The antibody Fv covered a patch of helices, loops and strand on an AMP-dependent synthetase/ligase domain-containing protein from Dactylosporangium (the sequence may be a single domain of it). This surface mixed exposed hydrophobic side chains with charges of both signs.

Target: MDTDEVAVVGRGLTEIGLRAGGRVLIMMSGRPEHWLIHSAAVHVGATPVPLRPALSTDQLRLVARHSAAQLLVLEGSAELARWRPVLPGLPSLRRIVLVGEPAPEDLSLATVSLAYVRSAGALARRDDLGRRRSPV

Starting design: VH: EVKLVESGGGLVKPGGSLKLSCAASGFNIDDYPMSWIRQTPEKRLEWVATIGMDRGRTYYPDSVKGRFTISKDNARNTLYLQMSSLRSGDTALYYCTRITNYYRGLNVWGQGTTVTVSS VL: DVLMTQTPLSLPVSLGDQASISCRSSQSVSESSGNYNFEWYLQKPGQSPKLLIYKASKRFSGVPDRFSGSGSGTDFTLKISRVEAEDLGVYYCFQGNLISQTFGSGTKLEIK

Co-folded model of the target and the binder:
Amino acid sequence: MDTDEVAVVGRGLTEIGLRAGGRVLIMMSGRPEHWLIHSAAVHVGATPVPLRPALSTDQLRLVARHSAAQLLVLEGSAELARWRPVLPGLPSLRRIVLVGEPAPEDLSLATVSLAYVRSAGALARRDDLGRRRSPV
Amino acid sequence: EVKLVESGGGLVKPGGSLKLSCAASGFNIDDYPMSWIRQTPEKRLEWVATIGMDRGRTYYPDSVKGRFTISKDNARNTLYLQMSSLRSGDTALYYCTRITNYYRGLNVWGQGTTVTVSS
Amino acid sequence: DVLMTQTPLSLPVSLGDQASISCRSSQSVSESSGNYNFEWYLQKPGQSPKLLIYKASKRFSGVPDRFSGSGSGTDFTLKISRVEAEDLGVYYCFQGNLISQTFGSGTKLEIK
């Protein structure tokens, strides 16, 4: 991963609701996106909280109760299905990020793809550069 | 049931102002990017404005930039389009739309509200 | 700045016919960097537009498999294998992202 991509993804995370000092729960296998999301969260002053994929539903509830997480980042719809009964315990949660495309059954949740996050970050970066050049 | 209902259209003179509303039900507007799309009398579909999730960024085509403002009120679950310096070319049926948060297109449309700009 | 040219503008058919609608973009459609999303919409008489196809070739939920989309770059095609009465209306191609959205001029699918 290059540092420009970390900055772009970080900017995208703020565009979907992540605030400085916010917490990001991350549960996925050892894949490059894990490092990218972790680094992007740190880049924007947030706190990444990695979780082992093997945790039970009861263990997820315990984590949720004490996390005050703003974002939940998962690999895909199978992992989201494990979290569905846990979501009421995340009152600060603003968005769920999936590395892949969400399944149709996930459309009723506040769910975005990592591709959306990258796109939002890239467009916001371009918009910011344009605004700095404008008088007023 | 997911639903969008536009209101606030009407007849207005050139140079006038009008504010459109779009009431959303069945989902939280803060969770999706939202757009206004208009359909001209010639049946062309034209993008007018987009607002991102949360307190997200706003985007406009050059044809309306500086004249139109998209906004939302999360407490009322309502999207707005403030239009000023209206021209005859702004005459259209204005649709409120929801964009999928995976970029799978404009998947929910309202019925539209008509704006007619005429002397 | 993107220009979307649809052909034909009017497509008369008999029920059961195969139909084909073309769309050409003045700029290449790319899935990278947020400049992607080629889509097809259908507006039936008296209704608002409905999403049929996204990412050039993927059917949206509930869209019959008689609809298929294809193409890449600047040239895209929507095909209907057997036209039914419920398929009549105006079809629009679309290219866009959060900051730029452009519709084609429309193709009216109508009975001969």
């Amino acid at each position: 991963m290059d540092t420009d991509e970390v900055a772009v993804v970080g900017r995208g995370l703020t565009e979907i609701g992540l605030r400085a000092g916010g917490r990001v729960l991350i549960m996925m296998s050892g894949r490059p996106e894990h490092w990218l999301i972790h680094s992007a969260a740190v880049h924007v002053g947030a706190t990444p909280v990695p979780l082992r994929p093997a945790l039970s539903t009861d263990q997820l509830r315990l984590v949720a109760r004490h996390s005050a997480a703003q974002l939940l980042v998962l690999e895909g719809s199978a992992e989201l299905a494990r979290w569905r009964p846990v979501l009421p315990g995340l009152p600060s949660l603003r968005r769920i990020v999936l590395v892949g495309e969400p399944a149709p059954e996930d459309l009723s949740l506040a769910t975005v793809s990592l591709a959306y996050v990258r796109s939002a970050g890239a467009l916001a970066r371009r918009d910011d550069l344009g605004r700095r050049r404008s008088p007023v | 049931e997911v639903k969008l209902v536009e209101s606030g259209g009407g007849l207005v003179k050139p140079g006038g102002s009008l504010k459109l509303s779009c009431a959303a039900s069945g989902f939280n507007i803060d969770d999706y990017p939202m757009s206004w799309i208009r359909q001209t009398p010639e049946k062309r579909l034209e993008w007018v404005a987009t607002i991102g999730m949360d307190r997200g960024r706003t985007y406009y085509p050059d044809s309306v930039k500086g004249r139109f403002t998209i906004s939302k009120d999360n407490a009322r679950n309502t999207l707005y389009l403030q239009m000023s310096s209206l021209r005859s070319g702004d005459t259209a049926l204005y649709y409120c739309t929801r964009i999928t948060n995976y970029y799978r297109g404009l998947n929910v449309w309202g019925q539209g509200t008509t704006v007619t700009v005429s002397s | 700045d993107v220009l979307m040219t649809q052909t034909p503008l009017s497509l008369p058919v008999s029920l059961g016919d195969q139909a084909s609608i073309s769309c050409r973009s003045s700029q290449s459609v790319s899935e990278s960097s947020g400049n992607y999303n080629f889509e097809w919409y259908l507006q039936k008489p008296g209704q608002s537009p409905k999403l049929l196809i996204y990412k050039a070739s993927k059917r949206f939920s509930g869209v019959p498999d008689r609809f298929s989309g294809s193409g890449s770059g600047t040239d895209f095609t929507l095909k209907i294998s057997r036209v039914e009465a419920e398929d009549l209306g105006v079809y629009y191609c679309f290219q866009g992202n959060l900051i730029s959205q452009t519709f084609g001029s429309g193709t009216k699918l109508e009975i001969k």

All structures were computed, and every statement about binding is a prediction from a modelled interface, with nothing measured. Numbering runs sequentially along each chain. Antibody residues carry HC (heavy chain) or LC (light chain), and residues without a prefix belong to the target.

## HC Y59H

HC Tyr59, in CDR-H2, lay against Asp127. Replacing it with histidine gave a predicted loss relative to the starting design. The mutant could not be placed reliably on the target, so its contacts were unknown. The smaller, more polar ring may have covered this helix less well.

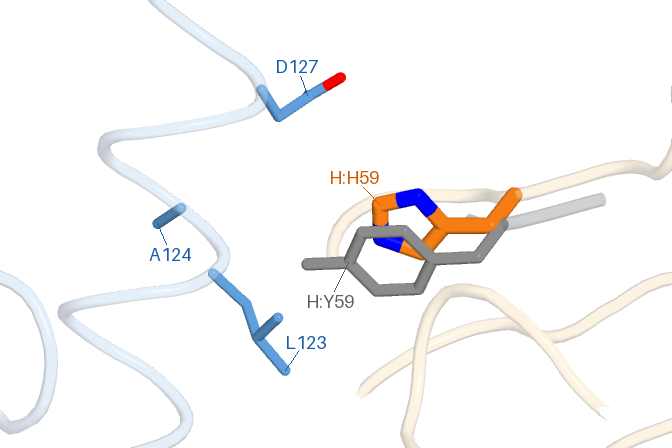
HC Y59H near Leu123, Ala124 and Asp127, with the old side chain gray, the new one orange and the target's residues blue. Here and below, any dashes link polar atoms that lie close in one sampled model; the text goes by what most predictions agree on, which may be fewer bonds.

## HC R57L/Y102H

HC Arg57 formed salt bridges with Glu15, Asp127 and Asp128 and touched Ala124, while sitting near the like charges of Arg11 and Arg131. HC Tyr102, in CDR-H3, rested on Pro102, Thr111 and Val112. Together, the substitutions were expected to hurt. No dependable binding mode emerged. Leucine cannot form salt bridges, a plausible cause, though this mutant alone could not assign blame.

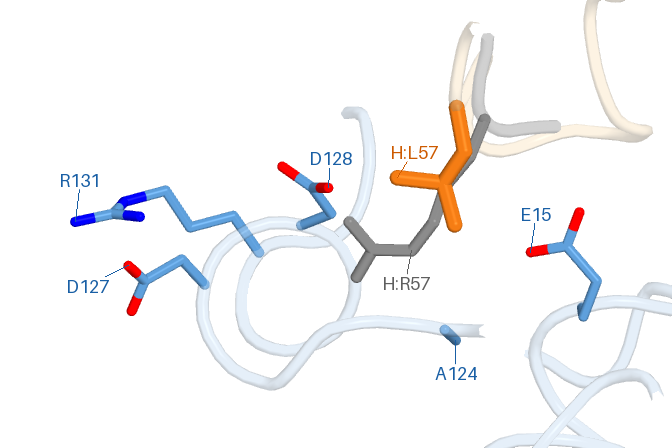
HC R57L, shown with Glu15, Ala124, Asp127, Asp128 and Arg131.

## HC R57E

This substitution reversed the charge of HC Arg57, which bridged Glu15, Asp127 and Asp128 close to Arg11 and Arg131. The result was a predicted loss, again with an uncertain placement. Glutamate might have suited the neighboring arginines, but the acidic cluster apparently mattered more and would have repelled it.

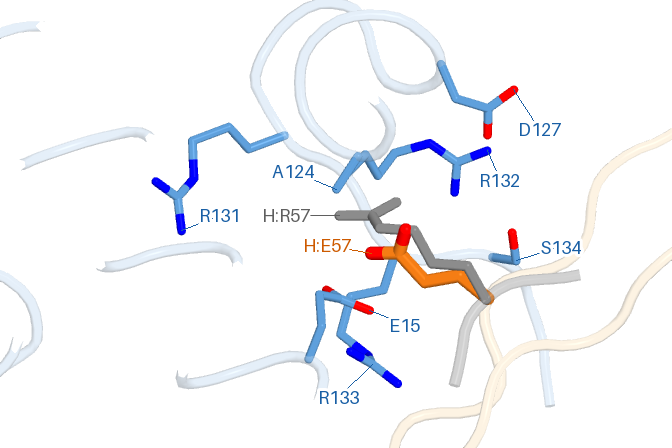
HC R57E among Glu15, Ala124, Asp127 and Arg131.

## HC Y102H

Here HC Tyr102, which contacted Pro102, Thr111 and Val112, became histidine on its own. A predicted gain made this the running best. Histidine kept only the Pro102 contact, so the contacts did not explain the gain, although a smaller ring may have fitted this loop more easily. The result also pointed to HC R57L as the liability in the earlier pair.

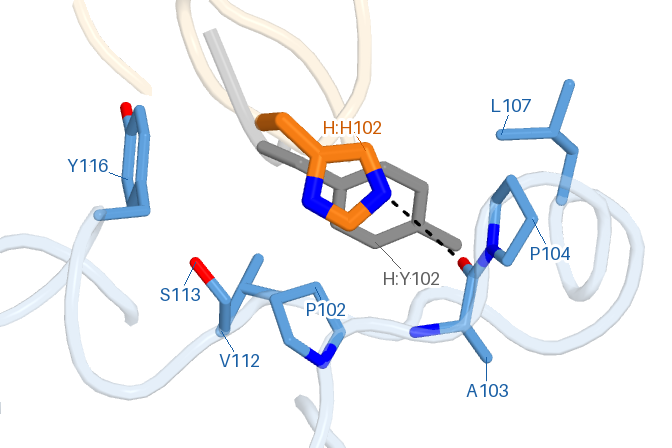
HC Y102H beside Pro102, Leu107, Val112, Ser113 and Tyr116.

## HC R104L with LC S33N

HC Arg104, in CDR-H3, had no persistent contact with the target, and LC Ser33, in CDR-L1, only grazed Ala115. The pair was expected to help and was carried forward. Neither new side chain engaged the target consistently, and HC Tyr103 lost its contacts with Tyr116 and Ser119. The contacts therefore offered no reason for the gain, and neither substitution could be credited alone.

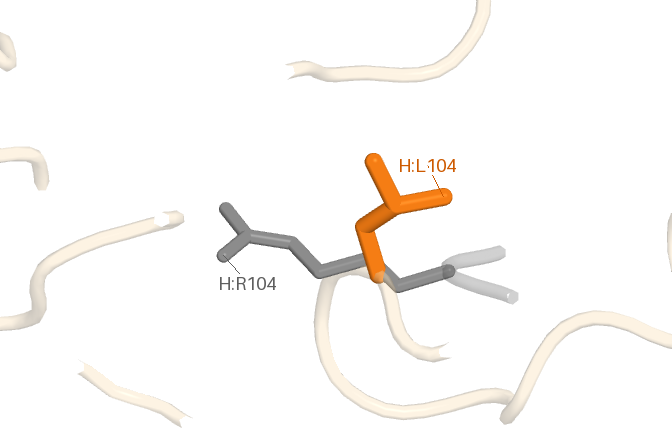
HC R104L, with no target residue near enough to be drawn.

## HC P33A/M53L

HC Pro33, in CDR-H1, touched Tyr116, while HC Met53, in CDR-H2, nestled among Ile16, Arg95, Val112 and Tyr116. This mutant brought a predicted gain and became the running best.

The Fv shifted on the target. HC Ala33 still met Tyr116, and HC Leu53 lay against Arg95 and Tyr116, with a backbone hydrogen bond to the latter. HC Tyr32 moved its hydrogen bond from the backbone of Leu107 to that of Ser108 and reached Leu109 and Ala110, while HC Asp30 and HC Asp31 lost salt bridges to Arg95. The more compact side chains may have let the loops settle better around Tyr116.

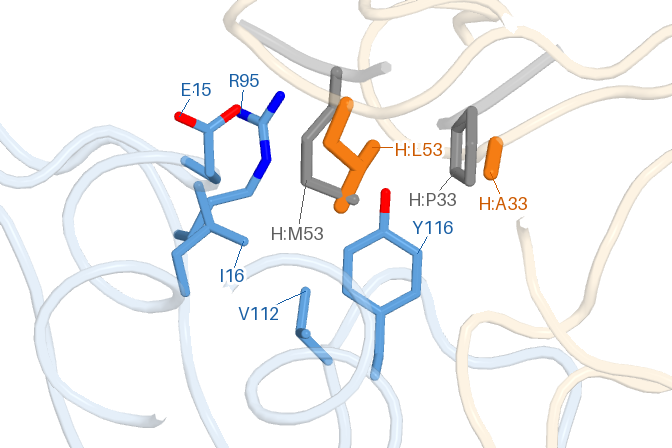
HC P33A/M53L with Glu15, Ile16, Arg95, Val112 and Tyr116.

## LC G34V/I99L

LC Gly34, in CDR-L1, made no regular contact, and LC Ile99, in CDR-L3, leaned on Leu123. Predicted binding was essentially unchanged, so the running best stayed. LC Val34 did not engage the target and LC Leu99 kept the Leu123 contact, suggesting that either aliphatic isomer could serve there.

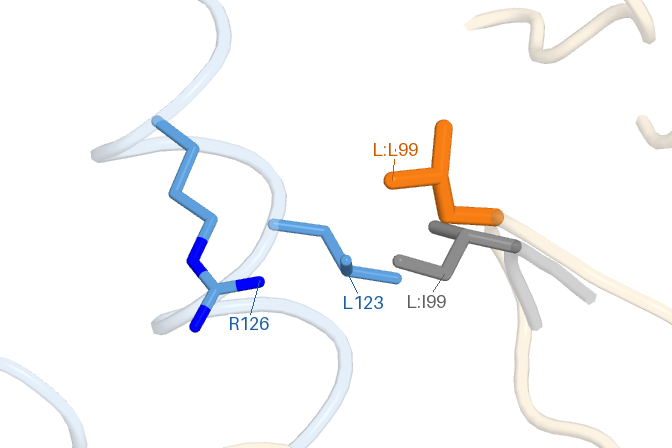
LC I99L next to Leu123 and Arg126.

## HC D54G/T100N

HC Asp54, in CDR-H2, touched Ile16 and Gly17 and formed a salt bridge with Arg19. HC Thr100, in CDR-H3, brushed Leu107. The two substitutions were expected to help, and both were kept.

HC Gly54 only skimmed Arg95, and HC Asn100 had no lasting contact. The Fv moved, however: HC Asp30 regained its salt bridge to Arg95, HC Asn101 hydrogen-bonded to the Thr111 backbone, and HC His102 reached Val112. HC Tyr32 and HC Tyr103 gave up some packing. Glycine's small size and backbone freedom may have allowed this reseating, but its effect was not isolated.

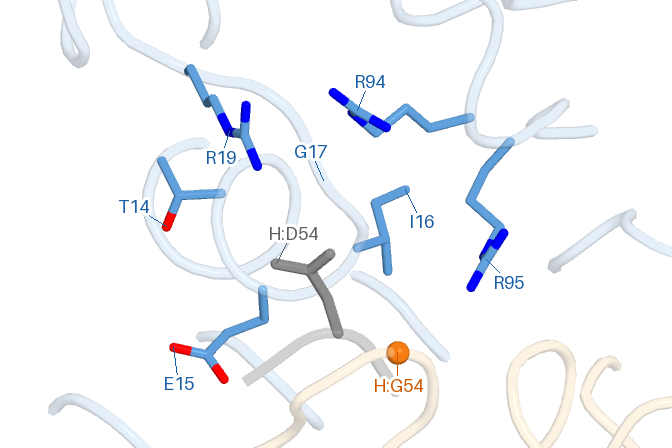
HC D54G near Glu15, Ile16, Gly17, Arg19, Arg94 and Arg95.

## HC T58K with LC I99L

HC Thr58, in CDR-H2, was not engaged with the target, and LC Ile99 touched Leu123. The prediction showed neither gain nor loss, and the pair was dropped. HC Lys58 found no partner, while LC Leu99 again kept the Leu123 contact, consistent with a tolerant hydrophobic site.

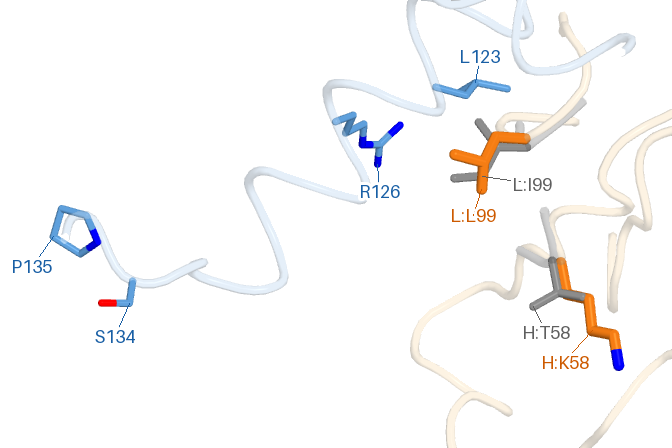
HC T58K and LC I99L, with Leu123, Arg126, Ser134 and Pro135.

## LC S100P

LC Ser100, in CDR-L3, had no sustained contact with the target. Proline there produced a predicted gain and a new running best.

The proline did not engage the target either, but the Fv repositioned. HC Leu53 reached Val112, and HC Arg55 lay against Thr14 and hydrogen-bonded to its backbone. The HC Asp30–Arg95 salt bridge and the HC Asn101–Thr111 hydrogen bond disappeared. Proline restricts the backbone, so it may have acted indirectly by shaping CDR-L3.

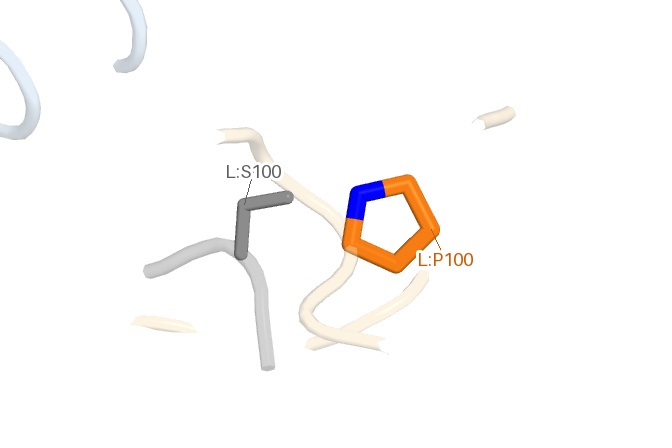
LC S100P, with the old binder laid onto the new pose and no target residue close enough to be drawn.

## HC G54P with LC N33V

HC Gly54 lightly touched Glu15, Ile16 and Arg95. LC Asn33 by now rested on Ala115 and hydrogen-bonded to its backbone. This mutant suffered a large predicted loss.

HC Pro54 kept the same faint contacts, but HC Leu53 came away from Ile16 and Val112, and HC Arg55 lost its bond to Thr14. LC Val33 merely grazed Arg118. Proline may have distorted CDR-H2, and valine's side chain cannot hydrogen-bond, so either could have contributed.

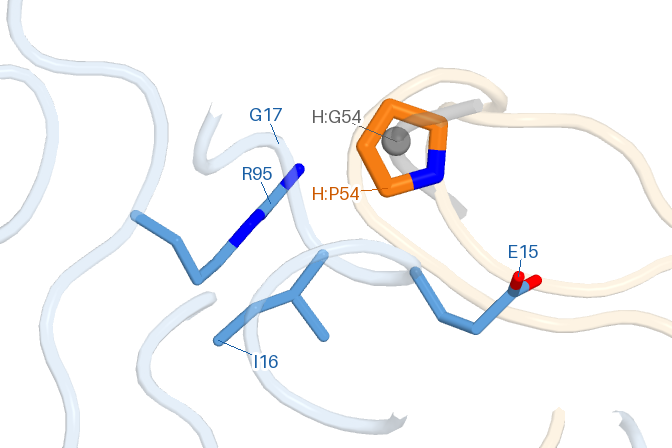
HC G54P alongside Glu15, Ile16, Gly17 and Arg95.

## HC L53D/H102Y

HC Leu53 sat among Ile16, Arg95, Val112 and Tyr116. HC His102 touched Pro102, Leu107 and Thr111, with hydrogen bonds to Thr111 and Ser113. Changing both was expected to hurt.

HC Asp53 gained a salt bridge to Arg95 and hydrogen-bonded to Tyr116, but left Ile16 and Val112. HC Tyr102 lost Leu107 and Thr111, reaching instead toward Gly100, Ala103 and Pro104. A charge in a largely hydrophobic site was probably costly, and the result also agreed with the earlier preference for HC His102.

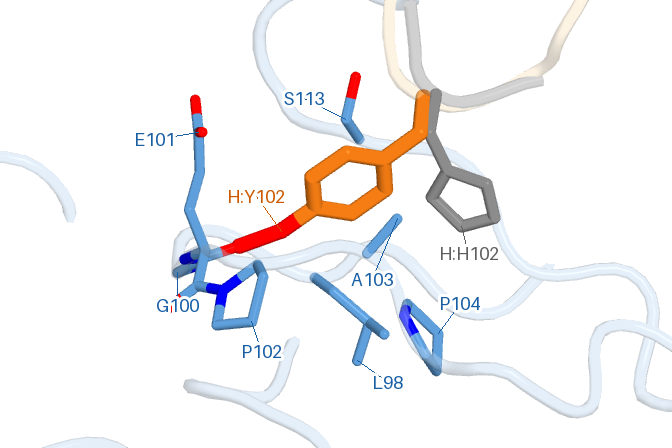
HC H102Y with Gly100, Pro102, Ala103, Pro104 and Ser113.

## HC L104I with LC Y36N

HC Leu104 had come to lie against Tyr116, while LC Tyr36, in CDR-L1, hydrogen-bonded to Glu101 and covered Ala115. The outcome was a predicted loss. HC Ile104 touched both Ala115 and Tyr116, but LC Asn36 no longer held the target, and HC Asn100 and HC Tyr103 let go of Leu107. Losing the tyrosine's reach was a likely cause, though a β-branched residue in CDR-H3 may also have mattered.

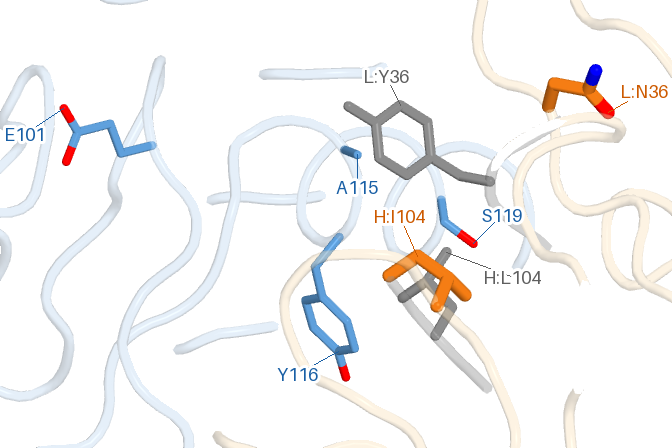
HC L104I and LC Y36N, with Glu101, Ala115, Tyr116 and Ser119.

## HC R57G/Y103W

HC Arg57 still bridged Glu15, Asp127 and Asp128, and HC Tyr103 lay on Leu107. The pair was expected to hurt badly. HC Gly57 managed only a backbone hydrogen bond to Glu15, HC Trp103 found no stable contact, and HC Arg55 lost its hold on Thr14 and hydrogen bond to Glu15 as the Fv shifted. Removing the salt bridges probably mattered, as with leucine and glutamate, although tryptophan may have added to the loss.

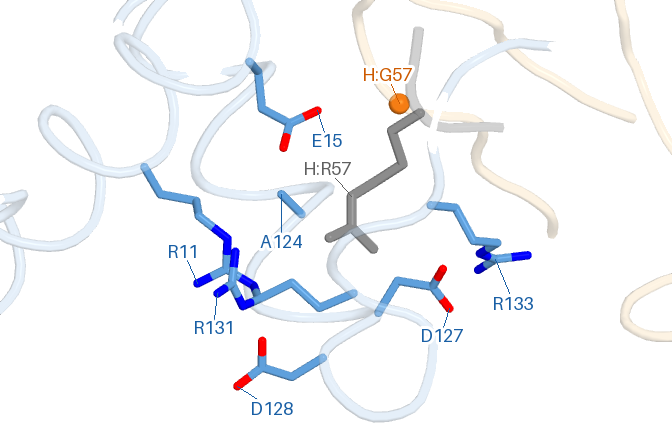
HC R57G amid Arg11, Glu15, Ala124, Asp127, Asp128 and Arg131.

## HC G54D/L104V

HC Gly54 made glancing contact with Glu15, Ile16 and Arg95, and HC Leu104 touched Tyr116. Aspartate and valine in their places gave a predicted loss.

HC Asp54 met Ile16 and Gly17 and formed a salt bridge with Arg94, while HC Val104 touched Ala115, Tyr116 and Ser119. Yet HC Leu53 lost Ile16, Val112 and its backbone bond to Tyr116. As with proline, replacing HC Gly54 may have unseated the neighboring leucine, though valine's share was unknown.

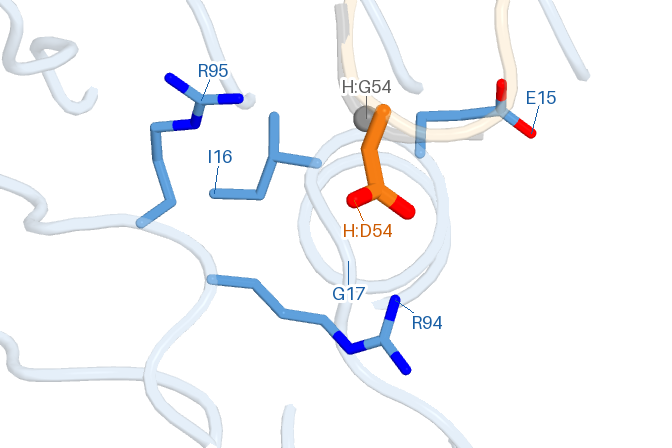
HC G54D facing Glu15, Ile16, Gly17, Arg94 and Arg95.

## What the predictions favored

The best design overall carried HC P33A/M53L/D54G/T100N/Y102H/R104L and LC S33N/S100P. It showed a large predicted gain over the start, with a confidently modelled interface.

Final design: VH: EVKLVESGGGLVKPGGSLKLSCAASGFNIDDYAMSWIRQTPEKRLEWVATIGLGRGRTYYPDSVKGRFTISKDNARNTLYLQMSSLRSGDTALYYCTRINNHYLGLNVWGQGTTVTVSS VL: DVLMTQTPLSLPVSLGDQASISCRSSQSVSESNGNYNFEWYLQKPGQSPKLLIYKASKRFSGVPDRFSGSGSGTDFTLKISRVEAEDLGVYYCFQGNLIPQTFGSGTKLEIK

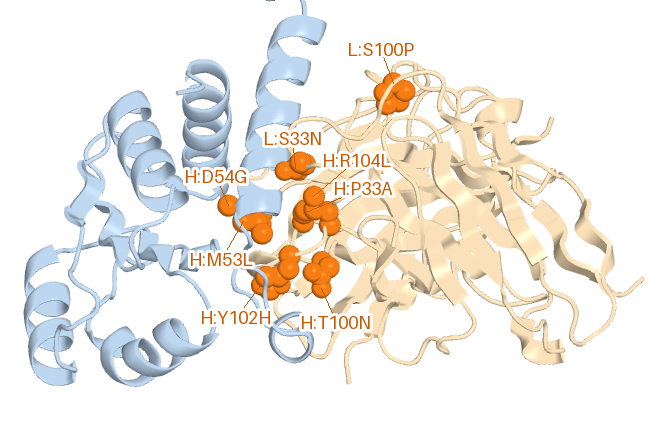
The whole final complex, with the target pale blue, the binder pale orange and side chains that differ from the start as orange spheres.

The predictions favored arginine at HC 57, facing Glu15, Asp127 and Asp128, with HC Tyr59 alongside on the same stretch of helix as the two aspartates. Around Tyr116 they favored compact nonpolar residues: HC Ala33, HC Leu104 and HC Leu53, which also reached Ile16 and Val112. HC Gly54 accompanied that arrangement, although these preferences all came from paired substitutions.

Histidine suited HC 102, between Pro102 and Thr111, and proline at LC 100 was expected to help without touching the target. LC Asn33 and LC Tyr36 supplied hydrogen bonds near Ala115, and either isoleucine or leucine at LC 99 covered Leu123. Further salt bridges joined HC Asp31 to Arg95, LC Glu31 to Arg126 and LC Lys55 to Glu101, though none of these positions was varied.

The changes to avoid were removing or reversing the charge at HC 57 and putting histidine at HC 59. Less certainly, the predictions also disfavored proline or aspartate at HC 54, β-branched residues at HC 104, tryptophan at HC 103, and stripping the hydrogen bonds from LC 33 or LC 36. Mutants that gained a salt bridge at HC 53 or HC 54 while giving up the packing against Ile16 and Val112 were expected to bind less well.